Researcher: The target is a DUF2218 domain-containing protein from Gammaproteobacteria, with this sequence: MLKTHALIVTASPSLHMKKLCRHFSHKLEVSFDDHQGEIHFPMGLTRLEVRDQTLVLEGQADDEAQLERLQQVTADHLLRFARKEPLTIDWQPGAPAAHSTAGDA

The starting binder is a nanobody, numbered sequentially along its chain: EVQLVESGGGLVQPGGSLRLSCAASGFEGEILGMSWVRQAPGKGLEWVATIRSSGGTIDYVDSVKGRFTISRDNAKKSLYLQMNSLRAEDTAVYYCAKLSFFSNRILSRGQGTLVTVSS

Folding the sequences together gives this model.
């Protein structure tokens, strides 16, 4: 099981996450709220989490070819839905860092 | 905002069974990434079980494997914990929780339901 992650700086992380999740929700197994979401693609799993002004992505797949396809489908749709706000998506190997500061109410 | 309401707790003898329920709202899609956690008297929170997909990952803490079963009903937006072969050490307040995917932080939980296992 291979993992990748990306940190996307945006003023509207929840909006971008929800657009992506809603697009796939009638085709795939999807769950989301204002803070996080997950999408079960045929080639792997994409998870999303809202952290302040950042949308955190994690992708996981069985091999590198599947992971690359997962990265492409995830990024392509996020970029297409961000008509007025160009997003920068730089994938890194491994899982994203755990949120070390609670910041909870 | 995700909202969770637990029910089904009570007093039961060792070796007995209970079924906990969790009514969930404030999210879209299937019940994914939901957990049961518990807090024994005077102790911290302990993760018990997580369900992530209908055919995917279901995980349990070792102490409950083979005795507890997590399940869901997407039509009712409900999460369940079937607890069999209960022991005194299972005594706790049980919470249904939505956890952050990338940390142990609880994003949402209910008020909890008390399970007491005693003769």
């Amino acid at each position: 099981m291979l993992k990748t992650h990306a940190l996307i700086v945006t003023a509207s992380p929840s909006l971008h996450m929800k657009k992506l999740c809603r697009h796939f929700s009638h085709k795939l197994e999807v769950s989301f709220d204002d803070h996080q979401g997950e999408i079960h693609f045929p080639m792997g799993l994409t998870r999303l989490e809202v952290r302040d002004q950042t949308l955190v992505l994690e992708g996981q797949a069985d091999d590198e070819a599947q992971l690359e396809r997962l990265q492409q489908v995830t990024a392509d749709h996020l970029l297409r839905f961000a008509r007025k706000e160009p997003l920068t998506i730089d994938w890194q190997p491994g899982a994203p860092a755990a949120h070390s500061t609670a910041g909870d109410a | 905002e995700v909202q969770l309401v637990e029910s089904g707790g009570g007093l039961v003898q060792p070796g007995g069974s209970l079924r906990l329920s969790c009514a969930a709202s404030g999210f879209e899609g299937e019940i994914l990434g939901m957990s049961w956690v518990r807090q024994a008297p005077g102790k911290g929170l302990e993760w018990v079980a997580t369900i992530r997909s209908s055919g995917g990952t279901i995980d349990y803490v070792d102490s409950v494997k083979g005795r507890f079963t997590i399940s869901r009903d997407n039509a009712k937006k409900s999460l369940y914990l079937q607890m069999n072969s209960l022991r005194a050490e299972d005594t706790a307040v049980y919470y249904c929780a939505k956890l952050s995917f990338f940390s142990n932080r609880i994003l949402s939980r209910g008020q909890g339901t008390l399970v007491t296992v005693s003769s």

Modeller: All structures and binding changes here are computer predictions, not laboratory measurements.

Researcher: The first step puts leucine in place of Phe27, in the binder's CDR1. What happens?

Modeller: Phe27 only grazes the target's Ser31, Phe32 and Asp33. The mutation is predicted to be tolerated, scoring about the same, so the starting design remains the current lead. Leucine grazes the same residues, and the binder's Glu1 gains hydrogen bonds to target Asp34 and His35. The aromatic ring seems dispensable here.

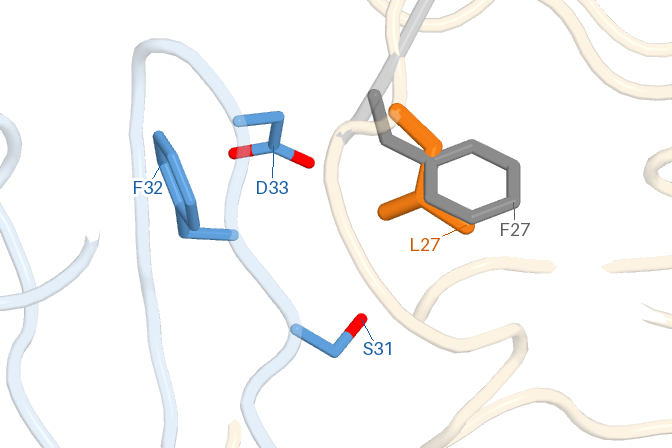
Leucine in place of Phe27 near target Ser31, Phe32 and Asp33, with the old side chain gray, the new one orange and target residues blue. In every panel, a dashed line is a polar contact in that particular model; the description keeps to bonds found in a majority of the models.

Researcher: What about isoleucine in place of Gly33, also in CDR1?

Modeller: The glycine's backbone hydrogen-bonds to target Glu38. This variant scores below the current lead and is dropped. It has no reliable predicted pose, so I can only suggest that a bulky, wholly nonpolar side chain fits poorly here.

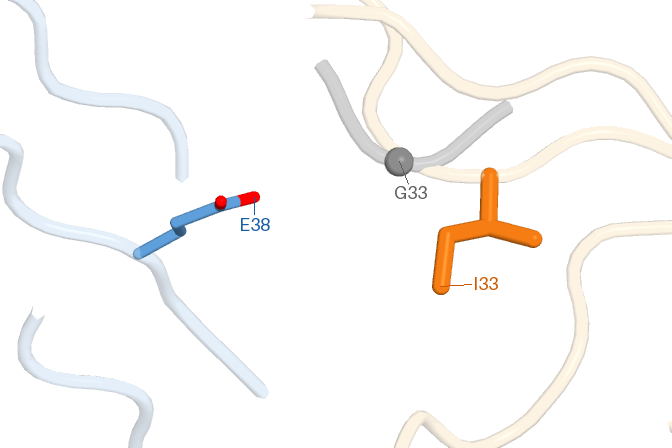
Isoleucine in place of Gly33, with target Glu38.

Researcher: And lysine in place of Phe27?

Modeller: Again, the phenylalanine just brushes target Ser31, Phe32 and Asp33. Computed binding goes down sharply, and Phe27 stays. The model cannot place this variant with confidence. Since leucine is tolerated, the position may need a hydrophobic side chain to support the loop's shape.

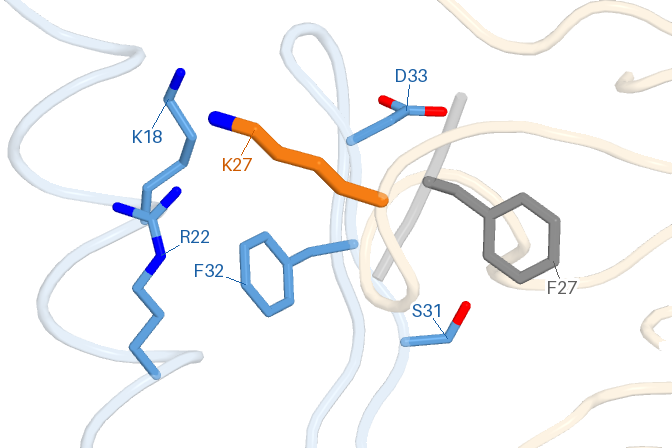
Lysine in place of Phe27, laid onto the earlier design's pose, with target Lys18, Arg22, Ser31, Phe32 and Asp33.

Researcher: What does tyrosine in place of Glu28 do in CDR1?

Modeller: Glu28 forms a salt bridge with target Arg22 and rests against target Phe32, with a hydrogen bond between their backbones. The variant outperforms the starting design in silico and becomes the current lead. Tyr28 gives up the salt bridge, keeps the Phe32 contacts and packs against Ser25 in a target helix. The binder's Lys98 gains a salt bridge to target Asp33 and a hydrogen bond to Gln36, though some hydrogen bonds elsewhere are lost. Covering this surface with a ring may be worth more than the old charge pair.

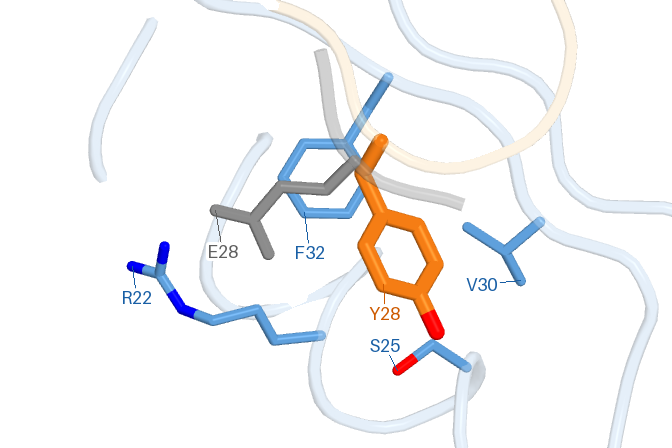
Tyrosine in place of Glu28, with target Arg22, Ser25, Val30 and Phe32.

Researcher: How about tyrosine in place of Leu32, in the same loop?

Modeller: Leu32 lies against the target's strand residues Ser31, Phe32, Gln36 and Glu38. The mutation is predicted to be very damaging and is not kept. Tyrosine retains only Ser31 and Glu38, and the binder's Lys98 loses its bonds to target Asp33 and Gln36. The larger ring probably cannot settle where leucine does.

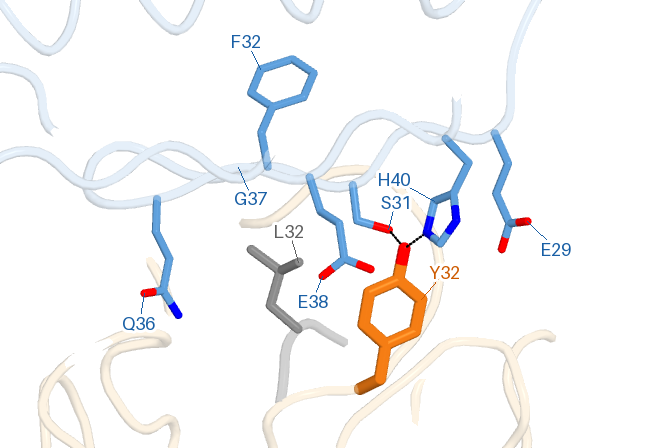
Tyrosine in place of Leu32, with target residues including Ser31, Phe32, Gln36 and Glu38.

Researcher: In CDR3, what comes of leucine in place of Phe102?

Modeller: Phe102 contacts target Glu49, Val56, Glu58 and Pro96. The variant scores far below the current lead, which stands. Leucine touches target Arg47, Glu49 and Glu58 but misses Val56 and Pro96, suggesting that it is too small to span this partly hydrophobic patch.

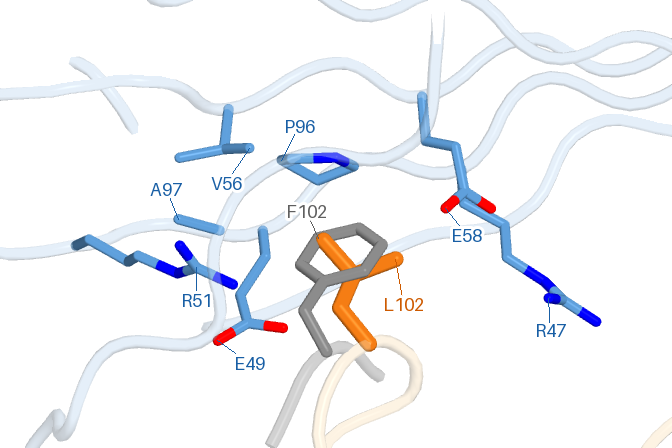
Leucine in place of Phe102, with target residues including Arg47, Glu49, Val56, Glu58 and Pro96.

Researcher: The next step is serine in place of Leu99, in CDR3. How does it fare?

Modeller: Leu99 hydrogen-bonds to target Gln36 through its backbone. Computed binding is about level, so the current lead is unchanged. Serine keeps that bond, which needs no particular side chain. New contacts elsewhere, including a hydrogen bond from binder Ser54 to target Glu38, bring no clear benefit.

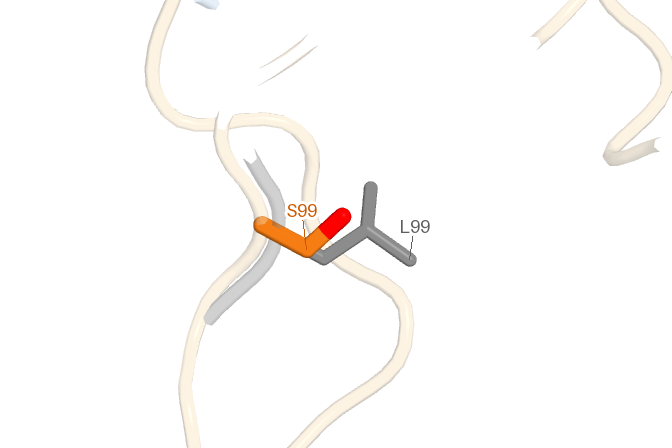
Serine in place of Leu99, with no target residue close enough to draw.

Researcher: And asparagine in place of Phe101, further along CDR3?

Modeller: Phe101 nestles against target Gln36, Gly37, Arg47 and Leu48, and its backbone bonds to Glu49. By the model, the variant is much less likely to bind, and it is set aside. Asparagine still touches Gln36 and Arg47, and forms hydrogen bonds with them and with the backbone of Gly37 and Leu48. Those polar bonds apparently cannot replace a broad ring lying on the strands.

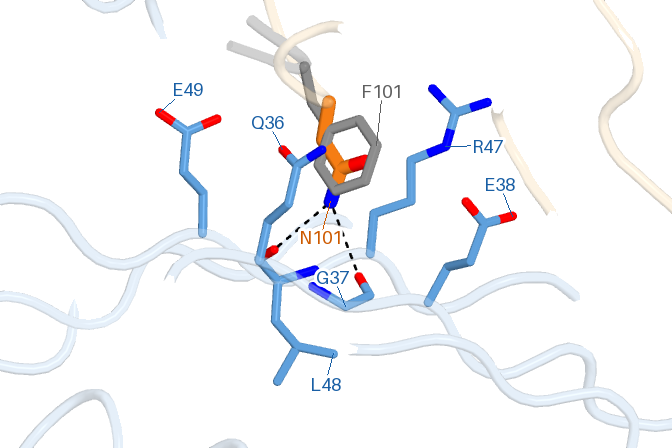
Asparagine in place of Phe101, with target Gln36, Gly37, Glu38, Arg47, Leu48 and Glu49.

Researcher: What about isoleucine in place of Phe102?

Modeller: The ring being replaced spans target Glu49, Val56, Glu58 and Pro96. Isoleucine underperforms badly in silico, so Phe102 remains. The new side chain reaches target Arg47, Glu58 and Pro96 but loses Glu49 and Val56. As with leucine, hydrophobicity seems insufficient without the ring's size and flat shape.

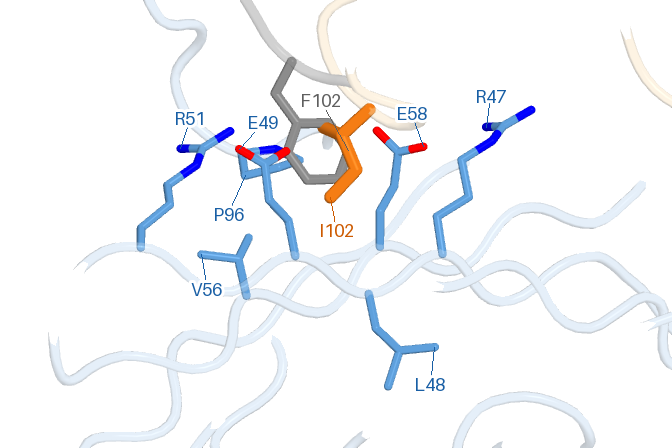
Isoleucine in place of Phe102, with target residues including Arg47, Glu49, Val56, Glu58 and Pro96.

Researcher: Back in CDR1, what happens with leucine in place of Ile31?

Modeller: Ile31 has no consistent contact with the target. Computed binding goes up, and this variant, carrying Tyr28 and Leu31, becomes the current lead. Leucine has no consistent contact either, so the contacts do not explain the gain.

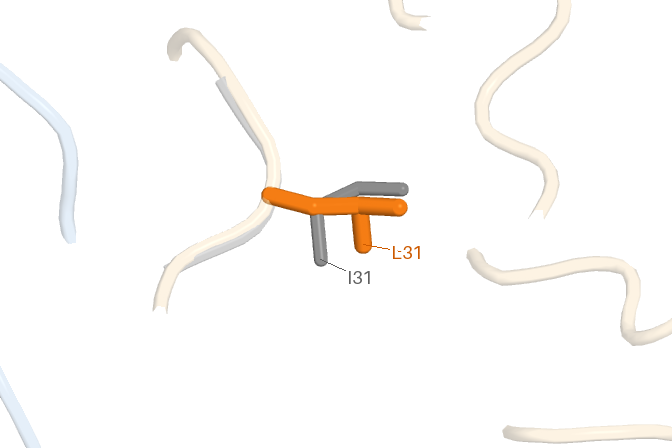
Leucine in place of Ile31, with no target residue close enough to draw.

Researcher: And threonine in place of Gly33?

Modeller: In the current lead, Gly33 no longer holds a steady contact with the target. The mutation is predicted to be advantageous and is carried forward. Thr33 makes no lasting contact, and binder Phe101 loses touch with target Leu48, so the cause is unclear. Threonine, smaller and more polar than isoleucine, may suit the loop better, though the two are tested in different backgrounds.

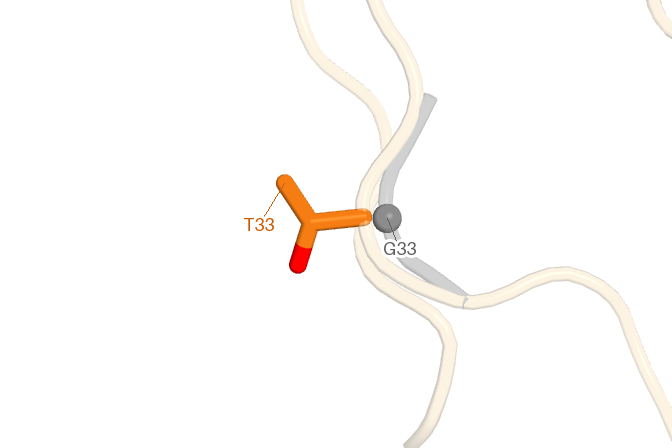
Threonine in place of Gly33, with no target residue near enough to show.

Researcher: What does asparagine in place of Arg105 do in CDR3?

Modeller: Arg105 only skims target Glu49, Val50 and Arg51. The variant scores about level with the current lead and is not adopted. Asparagine just brushes target His99, which suggests that this position is peripheral.

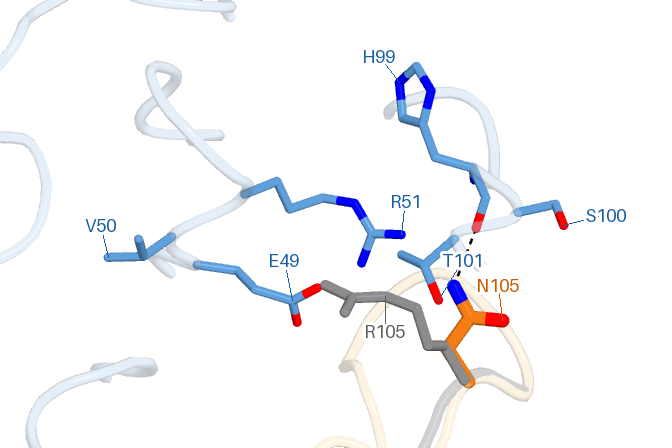
Asparagine in place of Arg105, with target residues including Glu49, Val50, Arg51 and His99.

Researcher: How does arginine in place of Phe101 compare?

Modeller: Phe101 now sits on target Gln36, Gly37 and Arg47, with its backbone bond to Glu49. Computed binding goes down steeply, and the mutation is discarded. No trustworthy pose emerges. Losing the ring is a likely cause, and a positive charge beside target Arg47 could add to the cost.

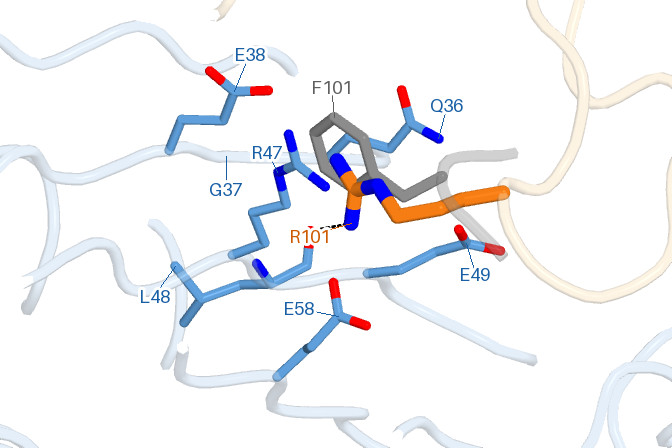
Arginine in place of Phe101, with target residues including Gln36, Gly37, Arg47 and Glu49.

Researcher: And asparagine in place of Phe102?

Modeller: Phe102 still covers target Glu49, Val56, Glu58 and Pro96. The model rates the variant far less likely to bind, so the current lead holds. Its placement is uncertain, but a short polar side chain would presumably leave much of that patch uncovered.

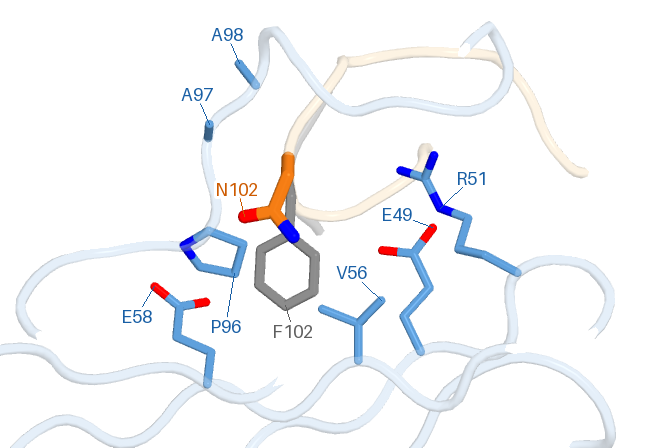
Asparagine in place of Phe102, with target residues including Glu49, Val56, Glu58 and Pro96.

Researcher: What about threonine in place of Phe101?

Modeller: The phenylalanine lies over target Gln36, Gly37 and Arg47 and bonds to Glu49 through its backbone. Threonine scores far below it and is not retained. There is no dependable pose to inspect, though threonine is probably too small to cover the same surface.

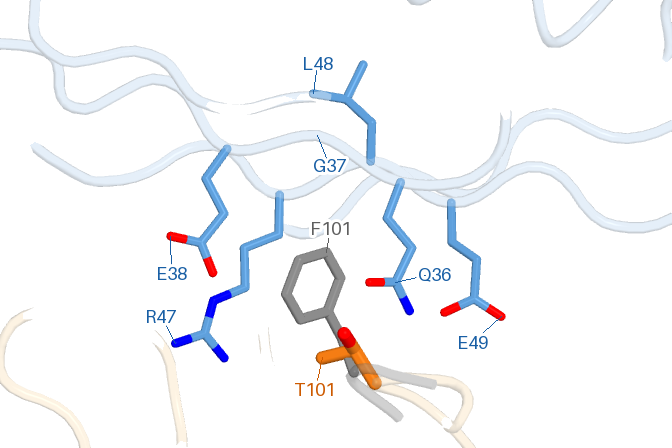
Threonine in place of Phe101, with target Gln36, Gly37, Glu38, Arg47, Leu48 and Glu49.

Researcher: This step puts serine in place of Leu99 again, now alongside Leu31 and Thr33. What is the result?

Modeller: Leu99 still meets target Gln36 through a backbone hydrogen bond. This time the variant scores above the current lead and replaces it. Serine keeps the bond, and binder Phe101 regains its packing against target Leu48. Serine may help CDR3 settle. That would fit its earlier neutral result, when Phe101 already has that contact.

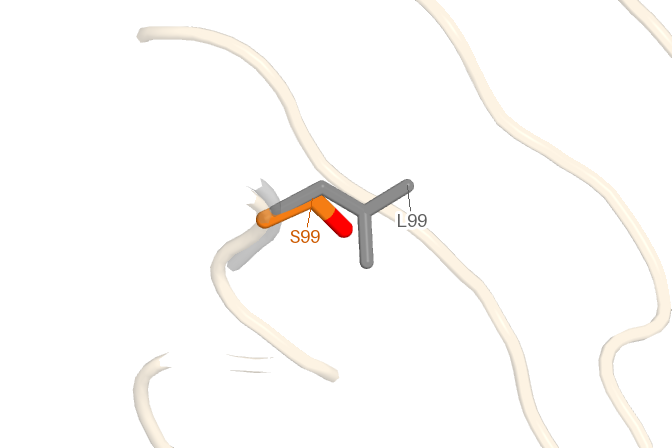
Serine in place of Leu99, with no target residue near enough to show.

Researcher: And valine in place of Phe101?

Modeller: Phe101 contacts target Gln36, Gly37, Arg47 and Leu48, with the backbone bond to Glu49. The mutation is predicted to be severely damaging and is left out. Valine touches Gln36 and Arg47 and forms a backbone bond to Gln36, but loses Gly37, Leu48 and Glu49. The binder's Ser54 also loses its hydrogen bonds to target Glu38 and His40. A small hydrophobic side chain appears unable to stand in for the ring.

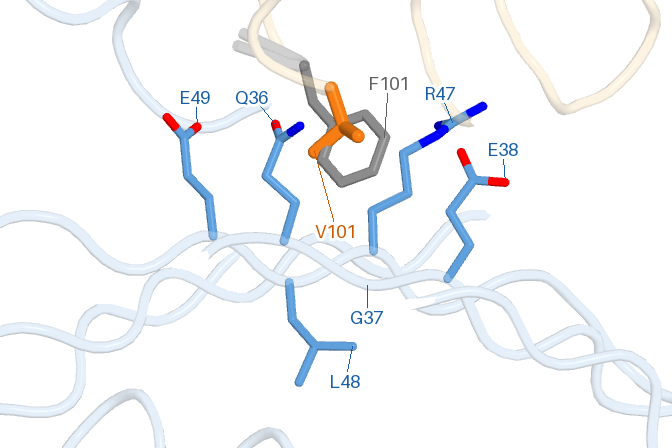
Valine in place of Phe101, with target Gln36, Gly37, Glu38, Arg47, Leu48 and Glu49.

Researcher: Which design is best overall?

Modeller: The one carrying Tyr28, Leu31, Thr33 and Ser99. It scores far above the starting design, and its predicted interface is confident. Its sequence is: EVQLVESGGGLVQPGGSLRLSCAASGFYGELLTMSWVRQAPGKGLEWVATIRSSGGTIDYVDSVKGRFTISRDNAKKSLYLQMNSLRAEDTAVYYCAKSSFFSNRILSRGQGTLVTVSS

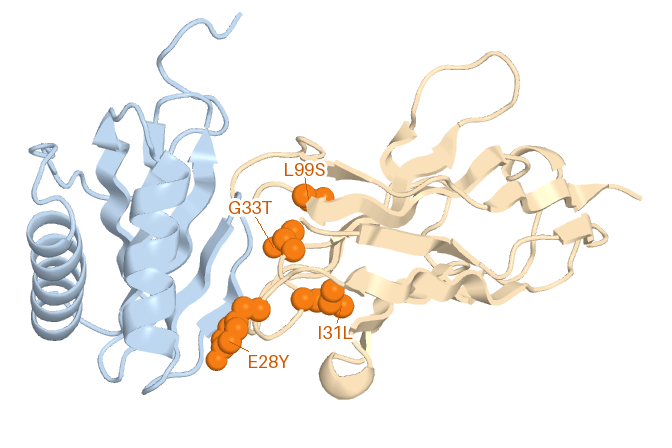
The whole final complex, with the target pale blue, the binder pale orange and the side chains that differ from the start as orange spheres.

Researcher: What does this target want from a binder?

Modeller: The predictions favor phenylalanine at binder positions 101 and 102. The first lies over target Gln36, Gly37, Arg47 and Leu48, and the second over Arg47, Glu49, Val56, Glu58 and Pro96. In CDR1 they favor Tyr28 against target Ser25, Val30 and Phe32, and the compact Leu32 against Ser31, Gln36 and Glu38.

Modelled polar contacts surround these, including binder Lys98 with target Asp33 and Gln36, and binder Ser54 with target Glu38 and His40, though no step mutates either residue. The binder's Leu31, Thr33 and Ser99 seem to help indirectly, with Ser99 scoring higher only in the design that has the other two.

In the binder, the predictions argue against lysine at 27, tyrosine at 32 and isoleucine at 33. Most consistently, they argue against giving up either ring at 101 or 102, where every replacement tried, polar or hydrophobic, sharply lowers computed binding.